The starting design is an antibody Fv whose loops rest on helices and adjoining loops of its target, the FAD assembly factor SdhE from Parvibaculaceae. All structures and binding outcomes here are computed predictions, with nothing measured experimentally.

Target: MSTKETIETRKRRIAWRAAHRGMKEMDLLLGGFVRERIGDMDAAALDELEALVALPDGTLYNWIAGREAVPAEYDTPLLAALMAVRYRPGDYARRQG

Starting design: VH: EVQLVQSGAEVKKPGESLKISCKGSGYEFTNFNMGWVRQMPGKGLEWMGIIYPNESKTRYSPSFQGQVTISADKSISTAYLQWSSLKASDTAMYYCARRGGPGRWLAFWGQGTLVTVSS VL: DIVMTQSPDSLAVSLGERATINCKSSQSLYRKYLRKNFLAWYQQKPGQPPKLLIYWASNRESGVPDRFSGSGSGTDFTLTISSLQAEDVAVYYCQQYTLRPYTFGQGTKVEIK

Predicted structure:
Amino acid sequence: MSTKETIETRKRRIAWRAAHRGMKEMDLLLGGFVRERIGDMDAAALDELEALVALPDGTLYNWIAGREAVPAEYDTPLLAALMAVRYRPGDYARRQG
Amino acid sequence: EVQLVQSGAEVKKPGESLKISCKGSGYEFTNFNMGWVRQMPGKGLEWMGIIYPNESKTRYSPSFQGQVTISADKSISTAYLQWSSLKASDTAMYYCARRGGPGRWLAFWGQGTLVTVSS
Amino acid sequence: DIVMTQSPDSLAVSLGERATINCKSSQSLYRKYLRKNFLAWYQQKPGQPPKLLIYWASNRESGVPDRFSGSGSGTDFTLTISSLQAEDVAVYYCQQYTLRPYTFGQGTKVEIK
């Protein structure tokens, strides 16, 4: 019978997974995002975060990089805030020259 | 520049069908979802629903579920709002709207389409 | 659904005076771990679509005059016009965007006294 994970142990596990994905850019972006914010997360917020962290790097990267629209199931404040970290003025606007 | 251009005003009778459009330009259409907002005469704003054009998936406000159809044709960068059988109570201004970017909210609005349904 | 309630329904303010509009949500719009409130303010003039003024409760959208400011957190929010101008006569709406459906307040009409 496994012992129930403490919230602090859960936070360490999620933060480790966010930073050790095997894609360097995603390790830095998602790992950094999580490290700055996970200390203030309650159990409900950790459920949402863990679901994002479980996604494949290619999928997440395409959303964060603006290459693909965010699907309905993941259109949440958490993902919007993650994408905003990478946002720069003009990233999503067309340029004429 | 980002522009949302809606189809023109409509005068209809109860029971008729209608499909109004919102064409997006100046951006990659499938990278942003598109919302629809209703404003009944003399009333406030009501969020109707949102389409995710890349997957052609919609999510409706409960008040509008089953009352309208939101769709898109990404090949021509156009979202649609459609009724199979109009009612007088559908008389309103209808706006499409798009967020300004990640973390931002509805910064881009169409000019509106006035739909009048009367006998 | 998150219910958004504005007060007052209408407001008359002299030119150059402060106008204050309140918005209350039935649920908290604050995300502590993001340090953001997911609330927007809009201005709508007759015959025009709404114009975004404020996002994240306190961030002015580009091109919005600095006399417009947003404040508050959690369930209680305020839009302040520090020195009302003639062109500020409009209806103002708040909107939450934490959870679908993204509900609006009923609106506050601002007029010159």
């Amino acid at each position: 019978m496994s012992t129930k994970e403490t919230i602090e142990t859960r936070k360490r596990r999620i933060a480790w997974r966010a930073a050790h994905r095997g894609m360097k850019e995603m390790d830095l972006l998602l790992g950094g995002f999580v490290r700055e914010r996970i200390g203030d997360m309650d159990a409900a917020a950790l459920d949402e975060l863990e679901a994002l962290v479980a996604l494949p790097d290619g999928t997440l990267y395409n959303w964060i990089a603006g290459r693909e629209a965010v699907p309905a199931e993941y259109d949440t404040p958490l993902l919007a805030a993650l994408m905003a970290v990478r946002y720069r003025p003009g990233d999503y606007a067309r340029r004429q020259g | 520049e980002v522009q949302l251009v809606q189809s023109g005003a409509e005068v209809k009778k109860p029971g008729e069908s209608l499909k109004i459009s919102c064409k997006g330009s100046g951006y990659e259409f499938t990278n942003f979802n598109m919302g629809w907002v209703r404003q009944m005469p003399g009333k406030g704003l009501e969020w109707m629903g949102i389409i995710y054009p890349n997957e052609s998936k919609t999510r409706y406000s409960p008040s509008f579920q089953g009352q309208v159809t939101i769709s898109a044709d990404k090949s021509i960068s156009t979202a649609y709002l459609q009724w199979s059988s109009l009612k007088a109570s559908d008389t309103a201004m209808y706006y499409c709207a798009r967020r300004g970017g990640p973390g931002r909210w509805l910064a881009f609005w169409g000019q509106g389409t006035l739909v009048t349904v009367s006998s | 659904d998150i219910v958004m309630t504005q007060s007052p329904d209408s407001l008359a303010v002299s030119l150059g005076e402060r106008a204050t509009i309140n918005c209350k949500s039935s649920q908290s719009l604050y995300r502590k771990y993001l340090r953001k409130n997911f609330l927007a303010w809009y201005q709508q003039k007759p015959g025009q679509p709404p114009k975004l003024l404020i996002y994240w409760a306190s961030n002015r959208e580009s091109g919005v005059p600095d006399r417009f400011s947003g404040s508050g957190s959690g369930t209680d929010f305020t839009l302040t016009i520090s020195s009302l101008q003639a062109e500020d006569v409009a209806v103002y709406y708040c909107q939450q965007y934490t959870l679908r459906p993204y509900t609006f307040g009923q609106g506050t009409k601002v007029e010159i006294k």

Numbering is sequential along each chain. Antibody residues are marked VH or VL, and unmarked residues are the target's. VH Tyr52, VH Asn33, VH Arg99 and VL Arg100 converge on Asp75, while VH Pro102 lies against Met83 and Ala84. The first VL loop spans Asp40 and a nonpolar patch around Pro77. Each trial mutates the template, the best design so far.

## Trial 1

What does VH p.Asn54Ser + VL p.Thr98Leu do?

Result: The pair is expected to enhance affinity and joins the template. VL Leu98 packs against Pro77, which threonine only grazes, while VH residue 54 stays at the fringe of Ala69. The added nonpolar contact may contribute, but neither mutation is tested alone.

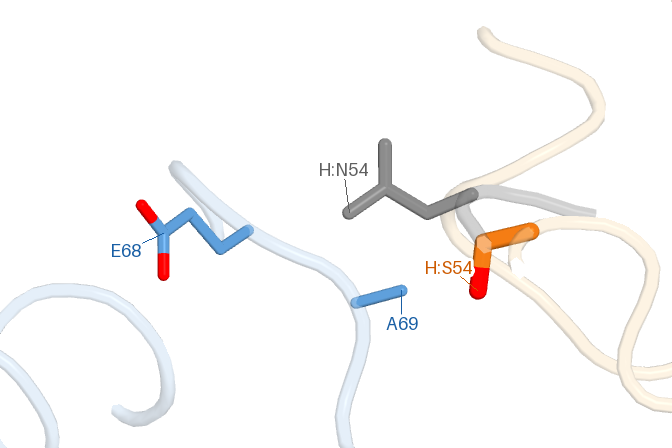
VH p.Asn54Ser near Glu68 and Ala69, with the old side chain gray, the new one orange and target residues blue. In every panel, a dashed line is a polar contact in that particular model; a bond that most other predictions lack is treated as absent in the text.

## Trial 2

How does VH p.Asn33Tyr + VL p.Asn59Thr fare?

Result: The modelled interaction gets weaker. VH Asn33 hydrogen-bonds to Asp75, whereas the bulkier tyrosine merely brushes it. VL residue 59 has no stable contact either way, so the lost bond is the likelier cause.

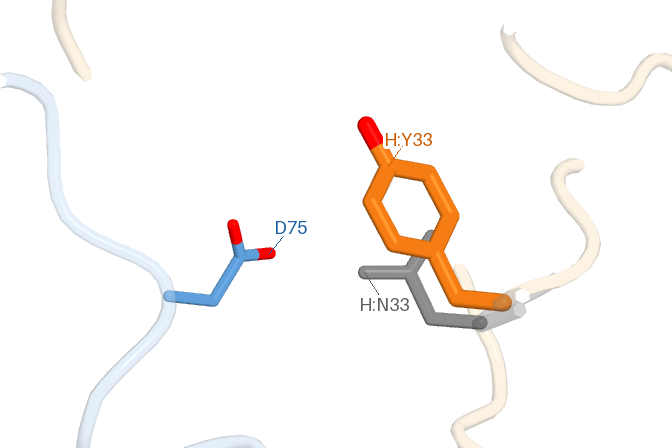
VH p.Asn33Tyr beside Asp75.

## Trial 3

What follows from VH p.Gly101His + VH p.Trp105Tyr?

Result: The change is predicted to be helpful, and both mutations are carried forward. Where glycine has no lasting contact, VH His101 hydrogen-bonds to the backbone of Ile64 and Gly66 and packs against both and Met83. Its ring, able to pack and bond at once, probably explains the gain, since VH residue 105 stays off the target. An indirect role for the tyrosine remains possible.

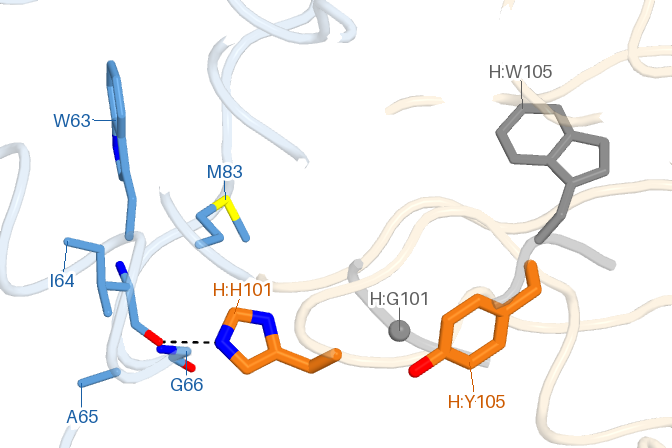
VH p.Gly101His + VH p.Trp105Tyr with Ile64, Gly66 and Met83.

## Trial 4

What about VH p.Tyr52Gly + VL p.Tyr33Ser?

Result: Predicted affinity falls sharply. Glycine gives up the packing of VH Tyr52 against Pro71, Ala72 and Asp75, along with its hydrogen bond to Asp75. VL Ser33 reaches Asp40 but no longer Met41 or Ala45. With both rings gone, the antibody shifts on the target.

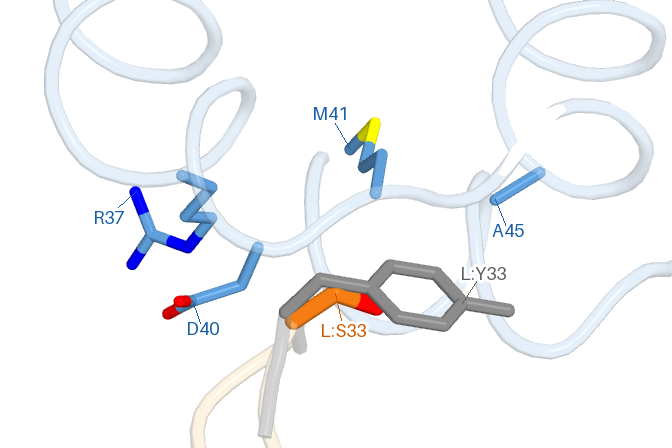
VL p.Tyr33Ser with Asp40, Met41 and Ala45.

## Trial 5

How does the template respond to VH p.Tyr52Asn + VL p.Tyr102Gly?

Result: The modelled interaction gets much weaker. VH Asn52 bonds to the Val70 backbone, apparently a poor substitute for the ring's packing and Asp75 bond. VL residue 102 makes no steady contact, though glycine there could loosen its loop.

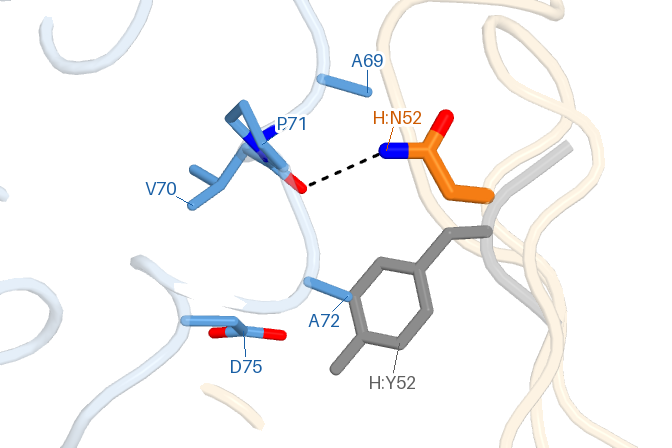
VH p.Tyr52Asn with Val70, Pro71, Ala72 and Asp75.

## Trial 6

What is the effect of VH p.Pro102Tyr + VL p.Tyr33Phe?

Result: This pair is predicted to be very harmful. The contacts do not explain it: VH residue 102 still meets Met83 and Ala84, and VL residue 33 still covers Asp40, Met41 and Ala45. Proline's rigidity or the lost VL hydroxyl may matter.

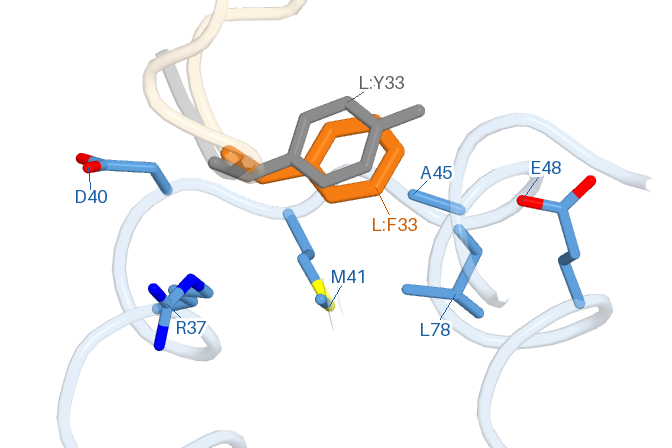
VL p.Tyr33Phe with Asp40, Met41 and Ala45.

## Trial 7

Where does VH p.Asn31Pro + VL p.Phe38Asn lead?

Result: It is expected to reduce affinity. VH Pro31 rests on Ala69 but, having no hydrogen-bond donor, forfeits asparagine's bonds to the Gly66 and Arg67 backbone. VL Asn38 loses the aromatic contact with Pro77. Either loss could be responsible.

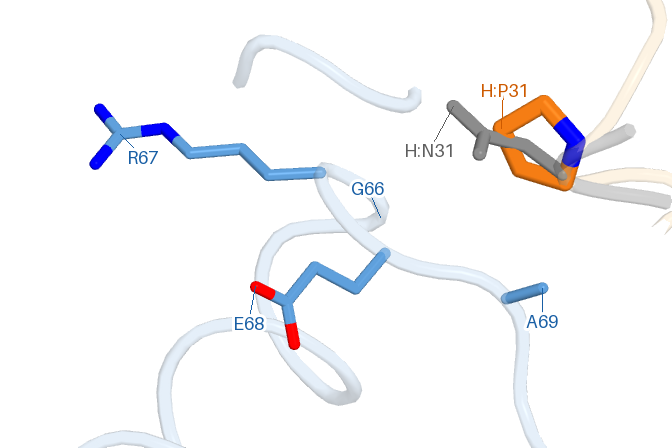
VH p.Asn31Pro beside the stretch from Gly66 to Ala69.

## Trial 8

What happens with VL p.Arg35Asp + VL p.Leu98Glu?

Result: Predicted affinity is about the same, and the template stays. VL residue 35 loses its salt bridge and backbone bond to Glu36, but also stops holding a positive charge near Arg37, which may compensate. VL Glu98 hardly reaches Pro77, suggesting that leucine's packing there is dispensable in this setting.

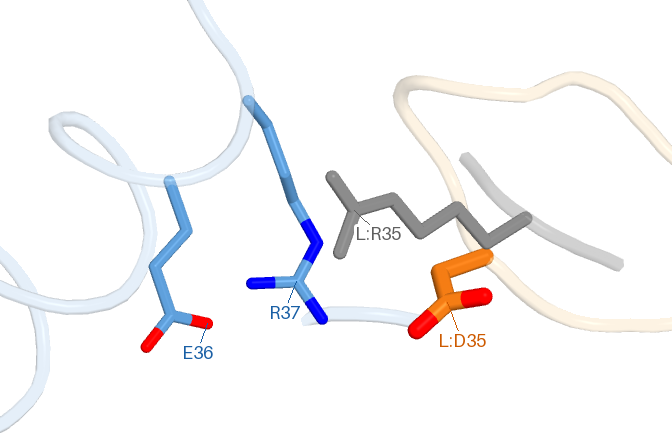
VL p.Arg35Asp with Glu36 and Arg37.

## Trial 9

How does VH p.Glu55Gly + VL p.Tyr102Lys compare?

Result: The pair is predicted to be harmless, though it is not kept. VH Gly55 lets go of Pro71 and the Ala72 backbone, and VL residue 102 remains out of contact. New contacts, from VH Asn33 to Val70 and VH Pro53 to Ala69, may offset the loss.

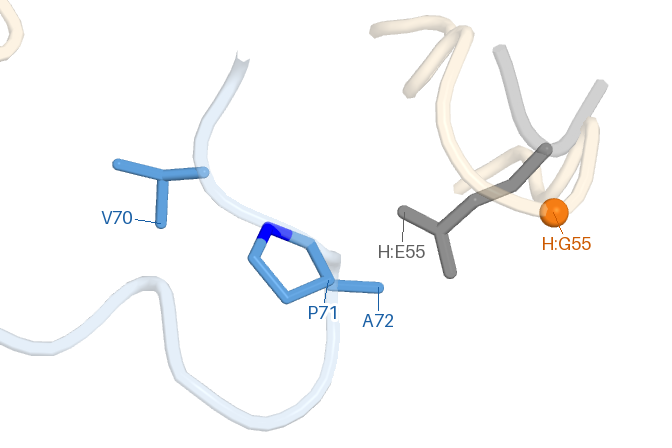
VH p.Glu55Gly with Val70, Pro71 and Ala72.

## Trial 10

What comes of VH p.His101Thr + VL p.Arg35Glu?

Result: A large drop in affinity is expected. The shorter VH Thr101 keeps none of histidine's contacts with Ile64, Gly66 and Met83. VL Glu35 swaps a salt bridge to Glu36 for one to Arg37. Since an acid there is tolerated in trial 8, losing the histidine is the likelier cause.

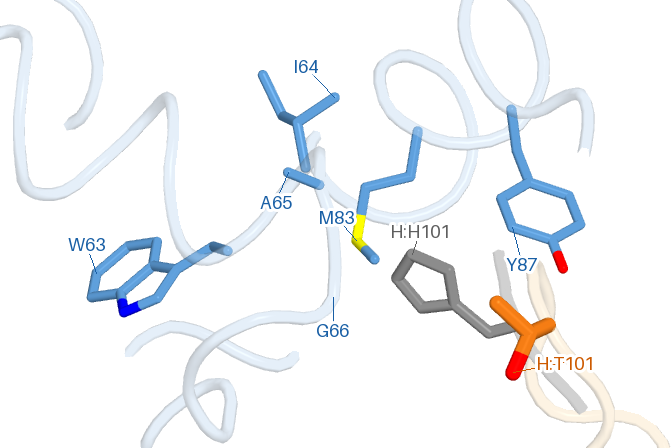
VH p.His101Thr with Ile64, Gly66 and Met83.

## Trial 11

And VH p.Asn31Arg + VL p.Leu98Asn?

Result: The modelled interaction weakens. VH Arg31 retains a bond to the Arg67 backbone but loses the Gly66 bond and Glu68 packing. VL Asn98 only skims Pro77. A similar loss is tolerated in trial 8, which points tentatively to the long arginine fitting the target's loop less well.

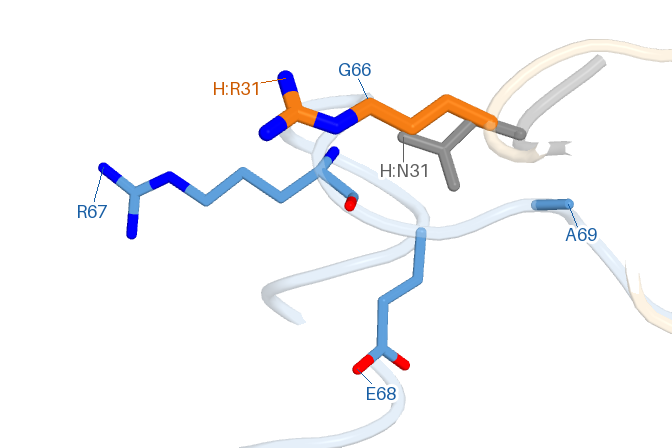
VH p.Asn31Arg with Gly66, Arg67 and Glu68.

## Trial 12

What does VH p.His101Arg + VH p.Tyr105Phe bring?

Result: These mutations are predicted to be harmful. VH Arg101 leaves the histidine's site for Tyr87 and Gly97, at the target's tail, while VH residue 105 still has no stable contact. The new contacts seem not to repay those lost at Ile64, Gly66 and Met83.

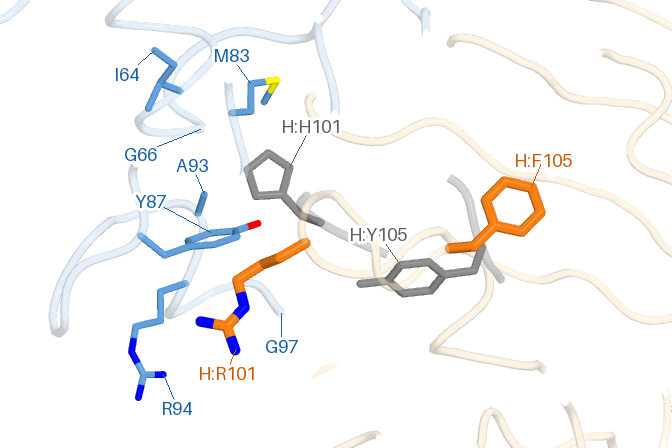
VH p.His101Arg + VH p.Tyr105Phe with Ile64, Gly66, Met83, Tyr87 and Gly97.

## Trial 13

How does VH p.Pro102Phe + VL p.Phe38Ser turn out?

Result: It is expected to reduce affinity greatly. VH Phe102 keeps Ala84 but loses Met83, and VL Ser38 leaves Pro77. Neighbouring VH His101 also loses its Ile64 bond, so proline may help shape that loop, although the two mutations' effects cannot be separated.

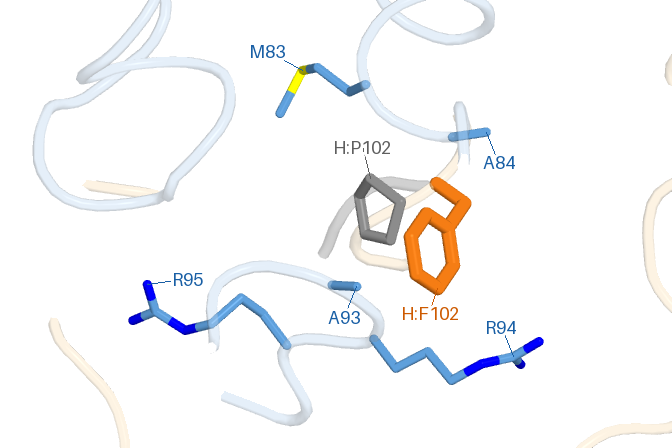
VH p.Pro102Phe with Met83 and Ala84.

## Trial 14

What happens with VH p.Phe32Tyr + VH p.Glu55Asn?

Result: The modelled interaction holds roughly level, and the template is retained. Either ring at VH position 32 only grazes the target. VH Asn55 gives up the Pro71 packing and Ala72 bond, again suggesting that these are replaceable, perhaps by new bonds to the Ala69 and Val70 backbone.

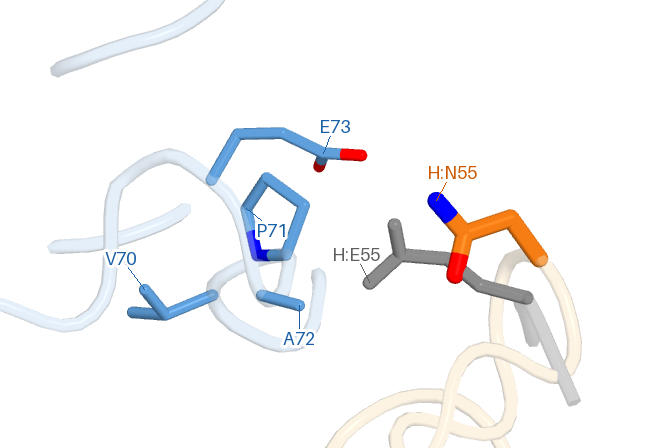
VH p.Glu55Asn with Pro71, Ala72 and Glu73.

## Trial 15

What about VH p.Tyr52Arg + VL p.Phe38Leu?

Result: The combination is predicted to be severely harmful. It removes one ring from Pro71, Ala72 and Asp75 and another from Pro77. The mutant cannot be placed reliably on the target, so its new contacts are unknown.

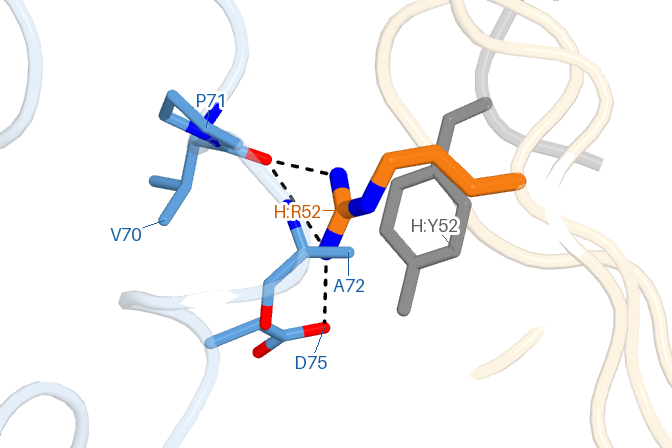
VH p.Tyr52Arg with Pro71, Ala72 and Asp75.

## Trial 16

How does VH p.Arg104Met + VL p.Tyr33Ile fare?

Result: Expected affinity declines. Uncharged VH Met104 loses arginine's salt bridge and backbone bond to Asp75, plus its packing against Pro77. VL Ile33 gains a backbone bond to Arg37 but misses Ala45, and VL Lys32 parts from Asp40. Both mutations plausibly contribute.

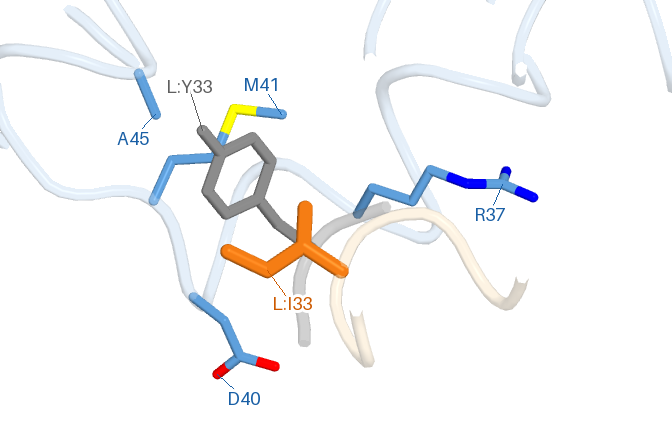
VL p.Tyr33Ile with Arg37, Asp40, Met41 and Ala45.

## What does this target want from a binder?

The best design comes from trial 3 and is predicted to bind far better than the start. It carries VH p.Asn54Ser + VH p.Gly101His + VH p.Trp105Tyr + VL p.Thr98Leu.

Final design: VH: EVQLVQSGAEVKKPGESLKISCKGSGYEFTNFNMGWVRQMPGKGLEWMGIIYPSESKTRYSPSFQGQVTISADKSISTAYLQWSSLKASDTAMYYCARRGHPGRYLAFWGQGTLVTVSS VL: DIVMTQSPDSLAVSLGERATINCKSSQSLYRKYLRKNFLAWYQQKPGQPPKLLIYWASNRESGVPDRFSGSGSGTDFTLTISSLQAEDVAVYYCQQYLLRPYTFGQGTKVEIK

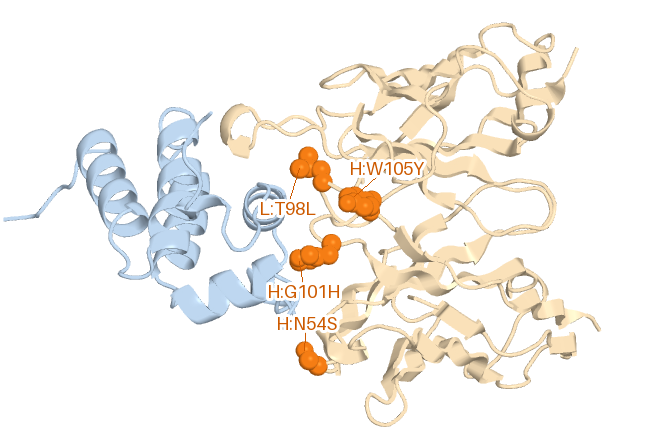
The whole final complex, with the target pale blue, the binder pale orange and side chains that differ from the start as orange spheres.

The predictions favor histidine at VH 101 for the backbone of Ile64 and Gly66, with proline at VH 102 against Met83 and Ala84. Around Asp75 they favor tyrosine at VH 52 and the positive charges of VH Arg99 and VH Arg104. Small, polar asparagines suit VH 31 and VH 33. On the other chain, VL Tyr33 covers Asp40, Met41 and Ala45, while nonpolar VL Leu34 and VL Phe38 cover Pro77.

VH 55, VL 35 and VL 98 appear more forgiving. The predictions argue against removing the interface rings, replacing VH Pro102 with a bulky aromatic, or trading the bonds of VH His101 for contacts with the target's tail. Because every trial pairs two mutations, these single-position preferences remain inferences.